Student: The target is ribose-5-phosphate isomerase A from Bacillota, with this sequence: MLCLKNGLEVLPTSDISHISIAFDGCDEVDEQFCALKSAGGIHTKEKLIAQMAEEYILLIDTTKLVQSLTFKHPVVLEVLEDAFSYVEKRIRELGGKVVARTSAAKDGMTISDNGHLLLDAYFQNVNDVIALETSLKGIAGVIETSLFTNVVTKIIISDDQDIKIMSKK

The starting minibinder is: MDEIIDELEKSLDGGYMSKEQFQQLVRVIAKHVKSDEQFDYLYEVGKAVAEKYWSGDPDYVSMINNIENLRPN

Predicted structure:
Amino acid sequence: MLCLKNGLEVLPTSDISHISIAFDGCDEVDEQFCALKSAGGIHTKEKLIAQMAEEYILLIDTTKLVQSLTFKHPVVLEVLEDAFSYVEKRIRELGGKVVARTSAAKDGMTISDNGHLLLDAYFQNVNDVIALETSLKGIAGVIETSLFTNVVTKIIISDDQDIKIMSKK
Amino acid sequence: MDEIIDELEKSLDGGYMSKEQFQQLVRVIAKHVKSDEQFDYLYEVGKAVAEKYWSGDPDYVSMINNIENLRPN
Repeated sequence: MLCLKNGLEVLPTSDISHISIAFDGCDEVDEQFCALKSAGGIHTKEKLIAQMAEEYILLIDTTKLVQSLTFKHPVVLEVLEDAFSYVEKRIRELGGKVVARTSAAKDGMTISDNGHLLLDAYFQNVNDVIALETSLKGIAGVIETSLFTNVVTKIIISDDQDIKIMSKK
Repeated sequence: MDEIIDELEKSLDGGYMSKEQFQQLVRVIAKHVKSDEQFDYLYEVGKAVAEKYWSGDPDYVSMINNIENLRPN
């Protein structure tokens, strides 16, 4: 078996195509098992891991579970540097507002560990989360988004008194 | 609660989680165990997982000790 984290990597991710189980957190997840992950800028690797996993389980506190995603957190996109202006335009056409993650060295924009731009896109009044993810991923130059729509299989919700387990059918 | 411990055990067959996520999961499980027998199950699974993934980590011994220290009074 593999250890893929914390410097105890048994096999590189590039050498595997299947994971039995992966655990993760999120900023928000809804009752349709769609999750938004807005911190860290590592969502491209996180989603790759989630797709390789038979089980992708979110461990959260009660504040992260909502009936439908509210989008109070941004959708983060990993984007080819050459595509910045085009992607920004397409996000605006979808009703989003791009806010740059600032870095003084990169025209005010943060670069991912993969060498690509990280963009925060804020959306309001999203009626169809799956359609939004599909639209965003369809833009030339977008590598990956932080919307996780078809990968979460279980949510473990814990507070001081109780634990709740939700499994996707 | 056995369901969650079973899921943690499944990581021995091919898993992905950080040390922090592992520690959080173990704390969550330990808080809700119903018996010493269920805690013993958590401990044995948690120890096996930690050994497989972090036996060479400087924090390994403390990770194992921290699991046992979660046993309810």

Tutor: All the structures and binding outcomes here are computed predictions, not measurements.

Student: What does S62A do?

Tutor: It scores about level with the starting design. Binder position 62, in helix 4, makes no lasting contact with the target as serine or alanine, so losing the hydroxyl changes little. The starting design remains the current lead.

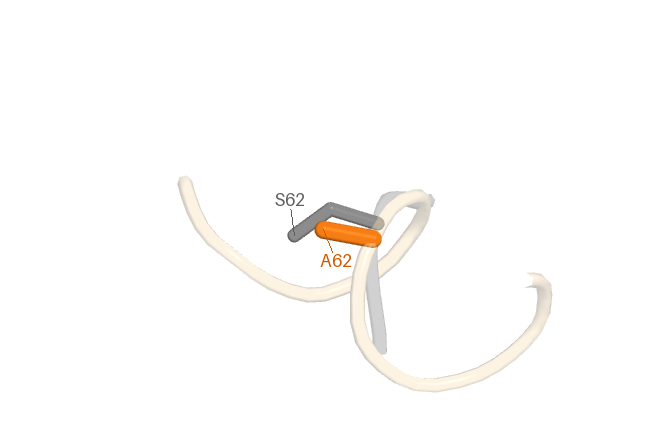
S62A with the old side chain in gray and the new in orange; target residues, blue in these close-ups, are too distant to appear here. These views use one predicted model apiece and draw its polar contacts as dashes; some don't hold up in repeat predictions, and the text doesn't count them.

Student: And K19Q, in helix 2?

Tutor: The score hardly moves, so the lead stays. The binder's Lys19 only grazes target Asn6, and glutamine loses that touch. Binder Lys10 also slips off target Ser20, but neither contact seems to count for much.

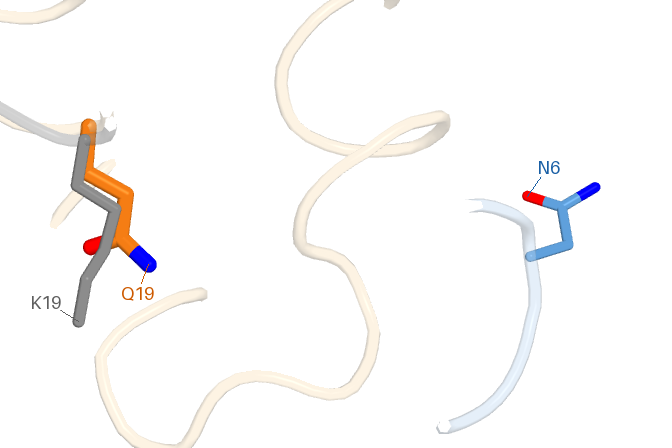
K19Q beside target Asn6.

Student: How does H32Y fare, further along that helix?

Tutor: It scores below the current lead and is dropped. The binder's His32 rests against target Asp162 and Ile163. With tyrosine, the prediction cannot place the binder reliably, so there are no new contacts to interpret. The larger ring may fit poorly there.

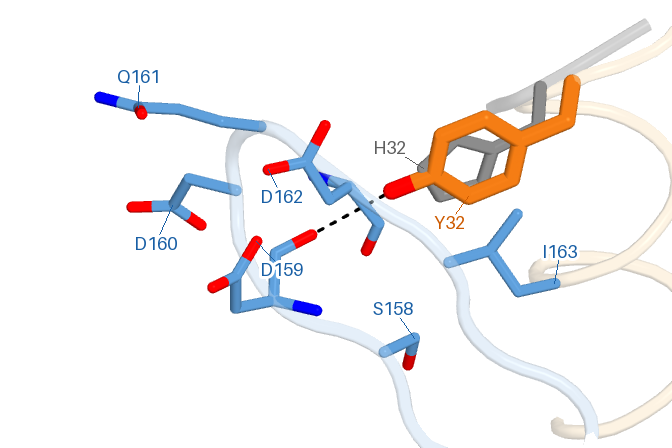
H32Y beside the target stretch from Ser158 to Ile163.

Student: What about G15Q, in the loop after helix 1?

Tutor: That variant falls far below the current lead and is discarded. Binder Gly15 only brushes target Leu2, Ile19 and Ile21, but its neighbors Gly14 and Tyr16 hydrogen-bond, backbone to backbone, with the target's Ser20 to Phe23 segment. With glutamine, the binder's placement becomes uncertain. The loop probably needs glycine's small size or unusual backbone freedom to lie this close.

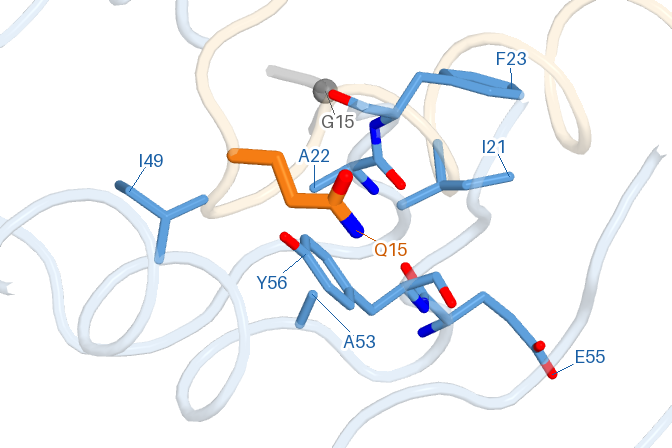
G15Q laid onto the earlier design's pose, near target Ile21, Ala22, Phe23 and Ile49.

Student: What happens with L25Y?

Tutor: It roughly ties with the current lead, which keeps its place. Leu25, in binder helix 2, lies on target Phe23 and Leu59. Tyrosine keeps both and reaches Ile156, while binder Met1 loses target Ile163 and binder Val28 loses target Ser158. This greasy patch seems to accept either side chain, and the gain and losses may cancel.

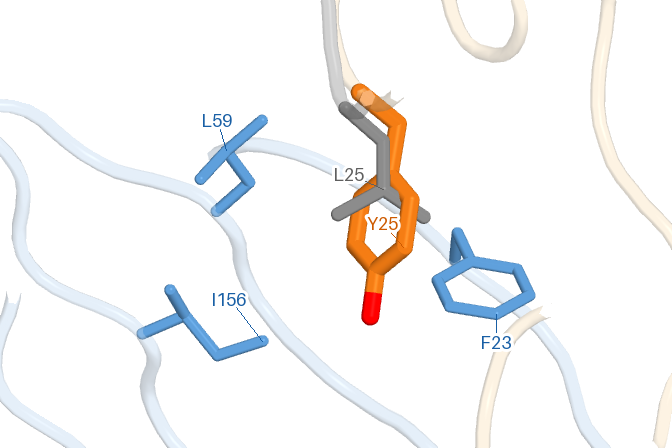
L25Y with target Phe23, Leu59 and Ile156.

Student: And the charge reversal E9K, in helix 1?

Tutor: This one scores above the starting design and becomes the current lead. Neither glutamate nor lysine at binder position 9 stays in touch with the target. Elsewhere, binder Glu3 gains target Ile165 and binder Ile4 trades Ile156 for Lys164, while binder Gln24 and Val28 lose target Leu59 and Ser158. These shifts give no clear explanation. Lysine might ease repulsion within an acidic helix, but that is a guess.

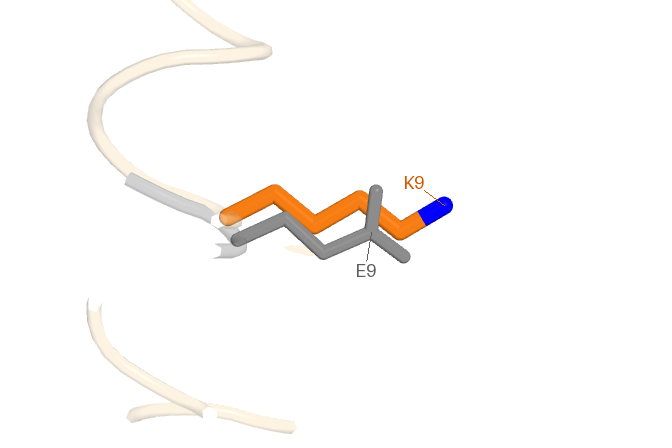
E9K, with no target residue near enough to be drawn.

Student: What does K10N do next door?

Tutor: The result is essentially a tie, and Lys10 stays. That binder lysine lies along target Ser20, Ile21 and Glu55 and forms a salt bridge with Glu54. Asparagine merely skims Ile21, while binder Ile4 regains target Ile156. The salt bridge looks dispensable, perhaps because water competes well for exposed charges.

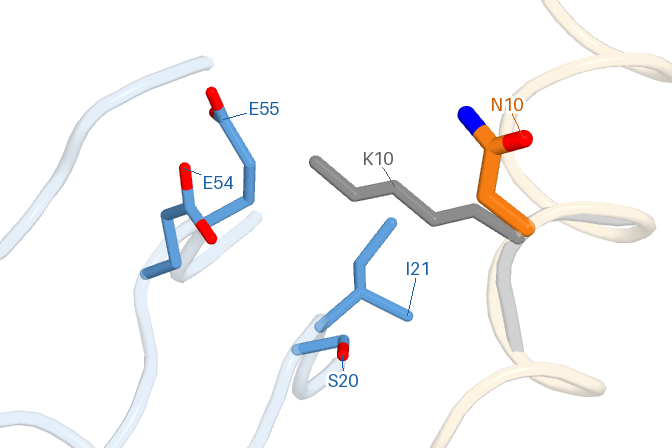
K10N with target Ser20, Ile21, Glu54 and Glu55.

Student: How about M17Q, back in the loop?

Tutor: It comes in below the current lead and is left behind. Methionine and glutamine both touch target Phe23, but the binder shifts. Its Gly14 and Tyr16 lose their backbone hydrogen bonds to target Ile21 and Phe23. Binder Lys10 gains a backbone bond with target Ser20 but approaches the like-charged Lys154, and binder Gln24 regains target Leu59. Methionine's nonpolar chain probably seats the loop on the aromatic ring better than an amide does.

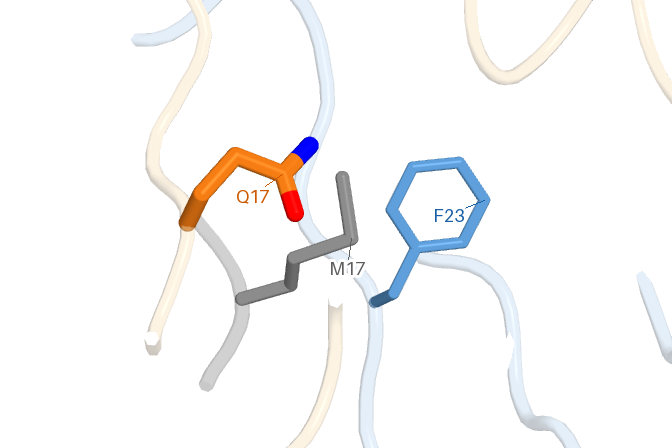
M17Q against target Phe23.

Student: What does H32Y do now that the lead carries E9K?

Tutor: It scores far below the current lead, so histidine stays. Here binder His32 hydrogen-bonds to the backbone of target Asp159 and Asp162 and leans on Asp162 and Ile163. Tyrosine keeps all of that and adds Gln161, while binder Ile4 loses target Lys164. The contacts do not account for so large a drop, but both tests suggest this target loop prefers histidine.

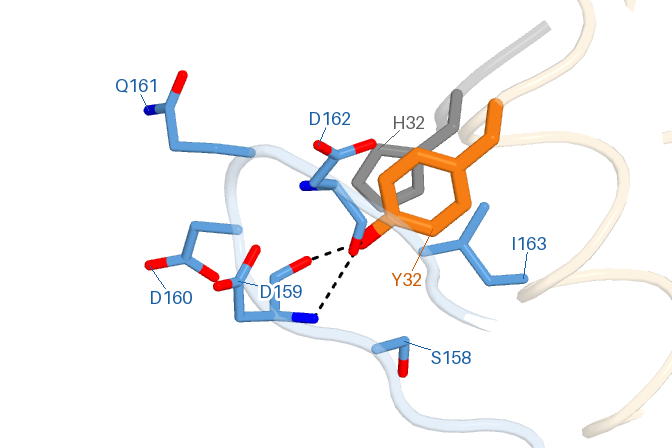
H32Y with target Asp159, Gln161, Asp162, Ile163 and their neighbors.

Student: And Y16L?

Tutor: Leucine scores below the current lead and is not kept. Tyr16, in the binder's loop, nestles among target Ile19, Ala22 and Ile49, with backbone hydrogen bonds to Ile21 and Phe23. Leucine retains the isoleucine contacts but loses Ala22 and the bond to Phe23, and binder Gly14 loses its bond to Ile21. The larger ring likely fills this hydrophobic site in a way that keeps the backbones aligned.

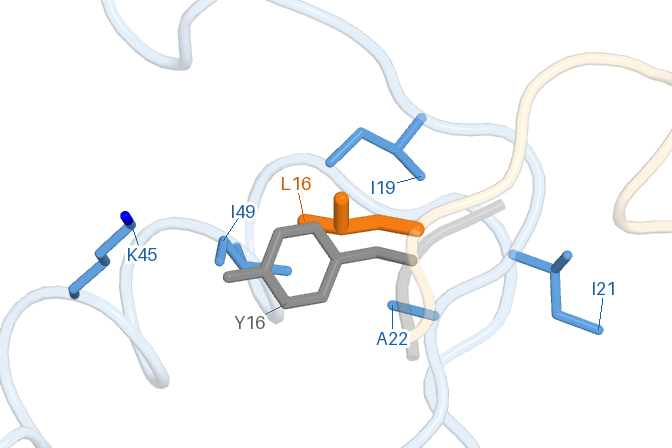
Y16L among target Ile19, Ile21, Ala22, Lys45 and Ile49.

Student: What comes of L8Q, in helix 1?

Tutor: The variant lands far below the current lead and is set aside. Binder Leu8 has only a glancing contact with target Phe23, yet with glutamine no dependable arrangement of the complex emerges. So slight a contact hardly explains it. Leucine may help hold the binder's helices together, a job a polar amide would do poorly.

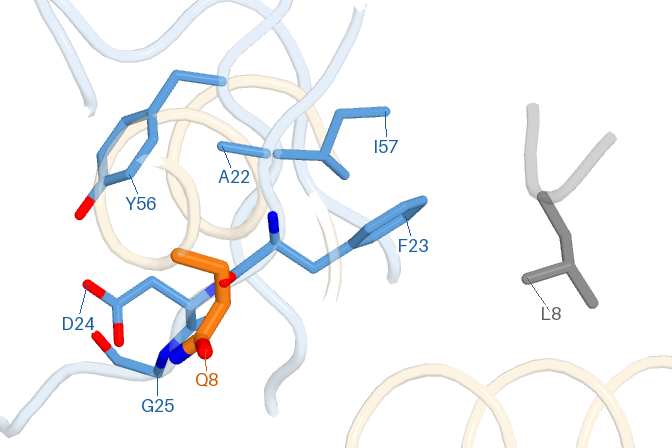
L8Q laid onto the earlier design's pose, near target Ala22 to Gly25, Tyr56 and Ile57.

Student: What about E7L, one position earlier?

Tutor: It scores above the current lead and takes over, carrying E9K along. Binder Glu7 lies against target Ile57 and Lys154, forming a salt bridge with the lysine. Leucine gives up the bridge, keeps touching both residues and adds Ile21. Binder His32 also picks up target Gln161. Covering these strand isoleucines with a nonpolar side chain appears to be worth more than the charge pair.

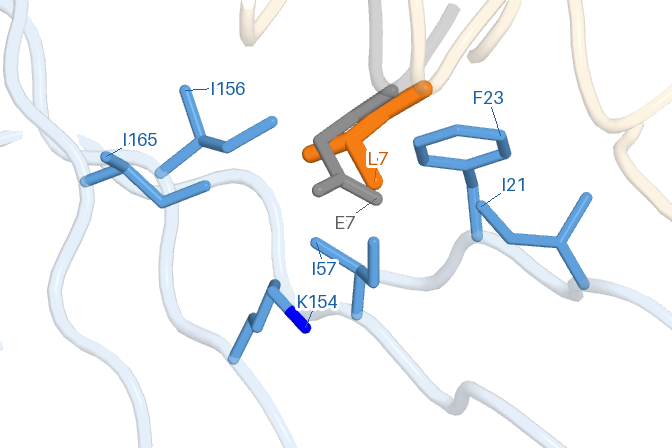
E7L with target Ile21, Ile57, Lys154 and nearby hydrophobic residues.

Student: How does K52R fare, in helix 3?

Tutor: There is no real change in score, and the lead stands. Binder Lys52 just skims target Leu8 and Val10. Arginine settles against target Leu4 and Gly7 and hydrogen-bonds to the Gly7 backbone, but these contacts near the target's N-terminus bring no predicted gain in binding.

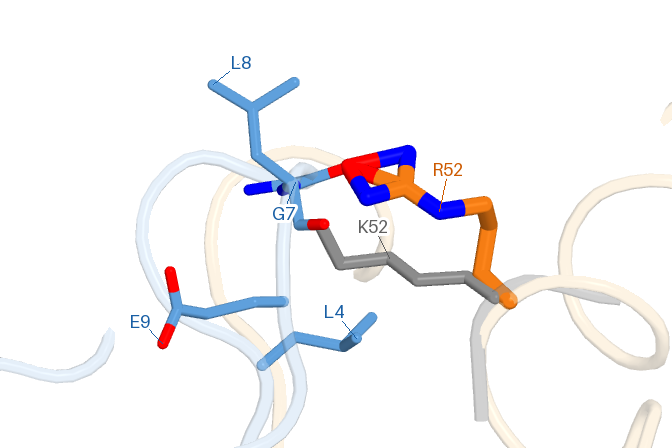
K52R near target Leu4, Gly7, Leu8 and Glu9.

Student: And K52V at the same position?

Tutor: It too scores level with the current lead, so lysine remains. Valine touches target Leu4. Binder Leu12 and Gly15 gain backbone hydrogen bonds to target Gly7 and Leu4 respectively, while binder Tyr16 loses target Ile19. With long charged and short nonpolar side chains scoring alike, position 52 seems to matter little.

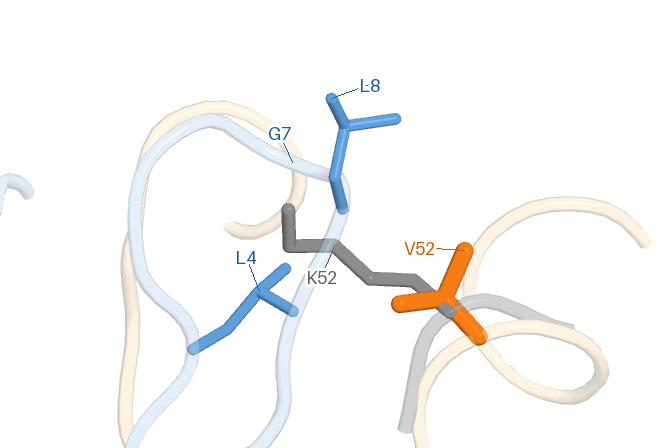
K52V near target Leu4, Gly7 and Leu8.

Student: What does L8F do?

Tutor: It scores about the same as the current lead, which keeps Leu8. Phenylalanine grazes target Phe23 just as leucine does, and binder His32 loses target Gln161. Taken with L8Q, this suggests that position 8 needs hydrophobic character more than one particular shape.

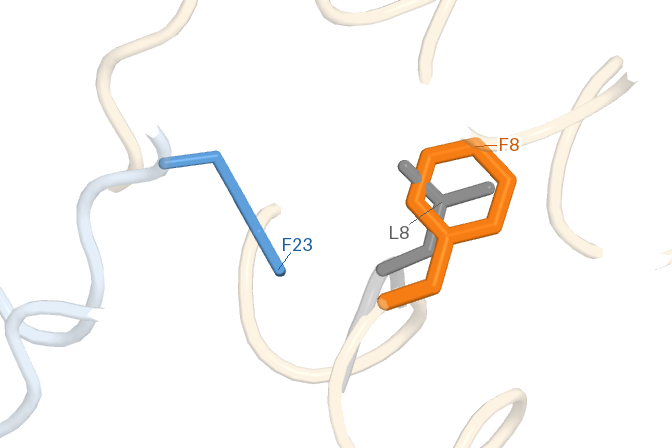
L8F beside target Phe23.

Student: What about Q21M, in helix 2?

Tutor: Methionine scores above the current lead, and this variant is the new lead. Binder Gln21 offers a hydrogen bond to target Asp24. Methionine forgoes that bond and lies across Phe23, Asp24 and Leu59, while binder Ile4 recovers target Ile156. As with E7L, a polar interaction gives way to nonpolar contact, here probably extending the cluster that binder Met17 and Leu25 form around target Phe23.

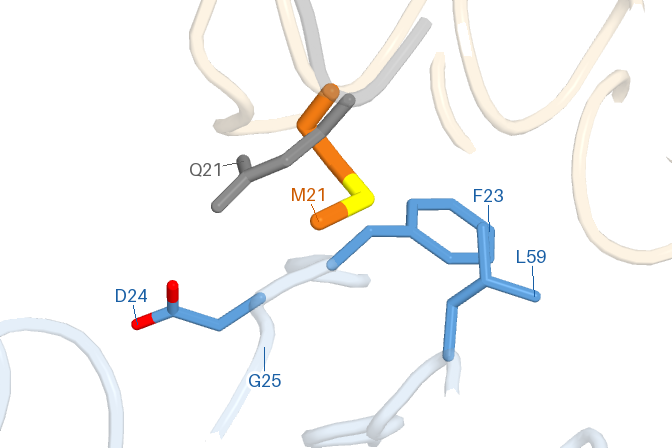
Q21M with target Phe23, Asp24, Gly25 and Leu59.

Student: How does Y53F do, in helix 3?

Tutor: It scores neither above nor below the current lead to any real degree, and is not adopted. Binder Tyr53 only brushes target Val10, and phenylalanine makes no persistent contact with the target. The hydroxyl appears to contribute little.

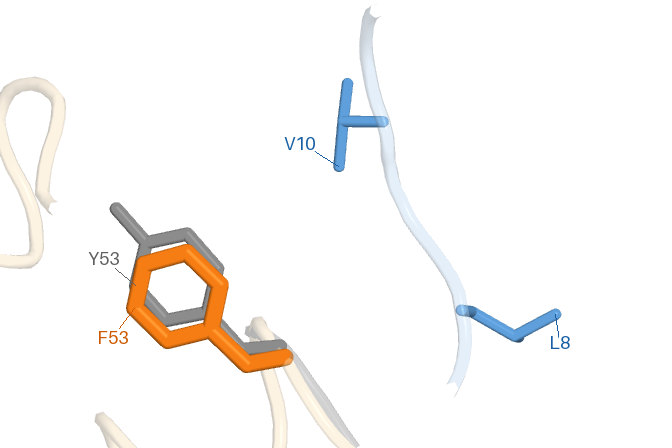
Y53F near target Leu8 and Val10.

Student: And Y53Q?

Tutor: The score is again about level, so tyrosine stays. Glutamine also stays clear of the target. Binder Leu7 gains target Phe23, binder Lys10 loses Ser20 and its salt bridge to Glu54, and binder Gly14 loses its backbone bond to Ile21 while forming a further one with Ser20. Even the ring at position 53 seems optional.

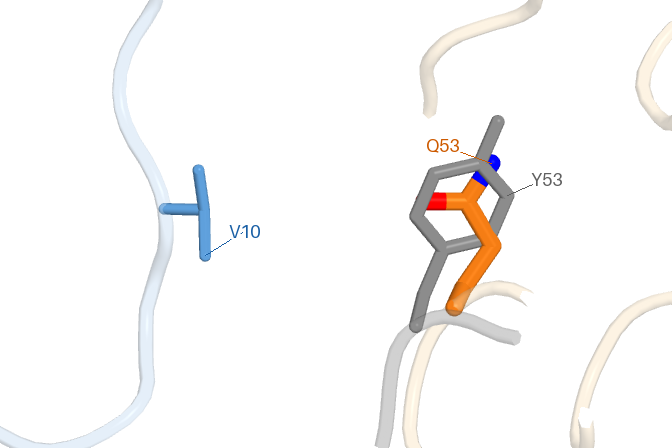
Y53Q near target Val10.

Student: Which design comes out best overall?

Tutor: The one carrying E7L+E9K+Q21M. It scores far above the starting design, and its interface is predicted with confidence.

Its sequence is: MDEIIDLLKKSLDGGYMSKEMFQQLVRVIAKHVKSDEQFDYLYEVGKAVAEKYWSGDPDYVSMINNIENLRPN

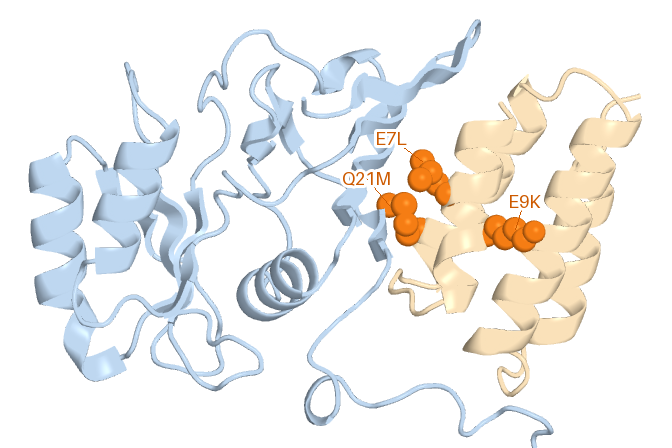
The whole final complex, with the target in pale blue, the binder in pale orange and the side chains that differ from the start as orange spheres.

Student: So what does this target want from a binder?

Tutor: The predictions favor nonpolar cover for the target's strand residues Ile21, Phe23, Ile57, Leu59, Ile156, Ile163 and Ile165. Binder Ile4 and Leu7 supply it from helix 1, and Met21, Leu25 and Val28 from helix 2. At positions 7 and 21, hydrophobic side chains are preferred even at the cost of a salt bridge or hydrogen bond. Position 25 accepts leucine or tyrosine, and position 8 leucine or phenylalanine.

They also favor a binder loop that pairs its backbone with target Ser20 to Phe23, with glycine at 15, tyrosine at 16 reaching toward target Ile49, and methionine at 17 against target Phe23. Histidine suits binder position 32, beside target Asp159 to Ile163. Lysine is favored over glutamate at position 9, for reasons the contacts leave open.

The substitutions to avoid, going by the predictions, are glutamine at binder positions 8, 15 and 17, leucine at 16 and tyrosine at 32. Positions 10, 19, 52, 53 and 62 tolerate the changes tried, and extra contacts near the target's N-terminus bring no predicted benefit.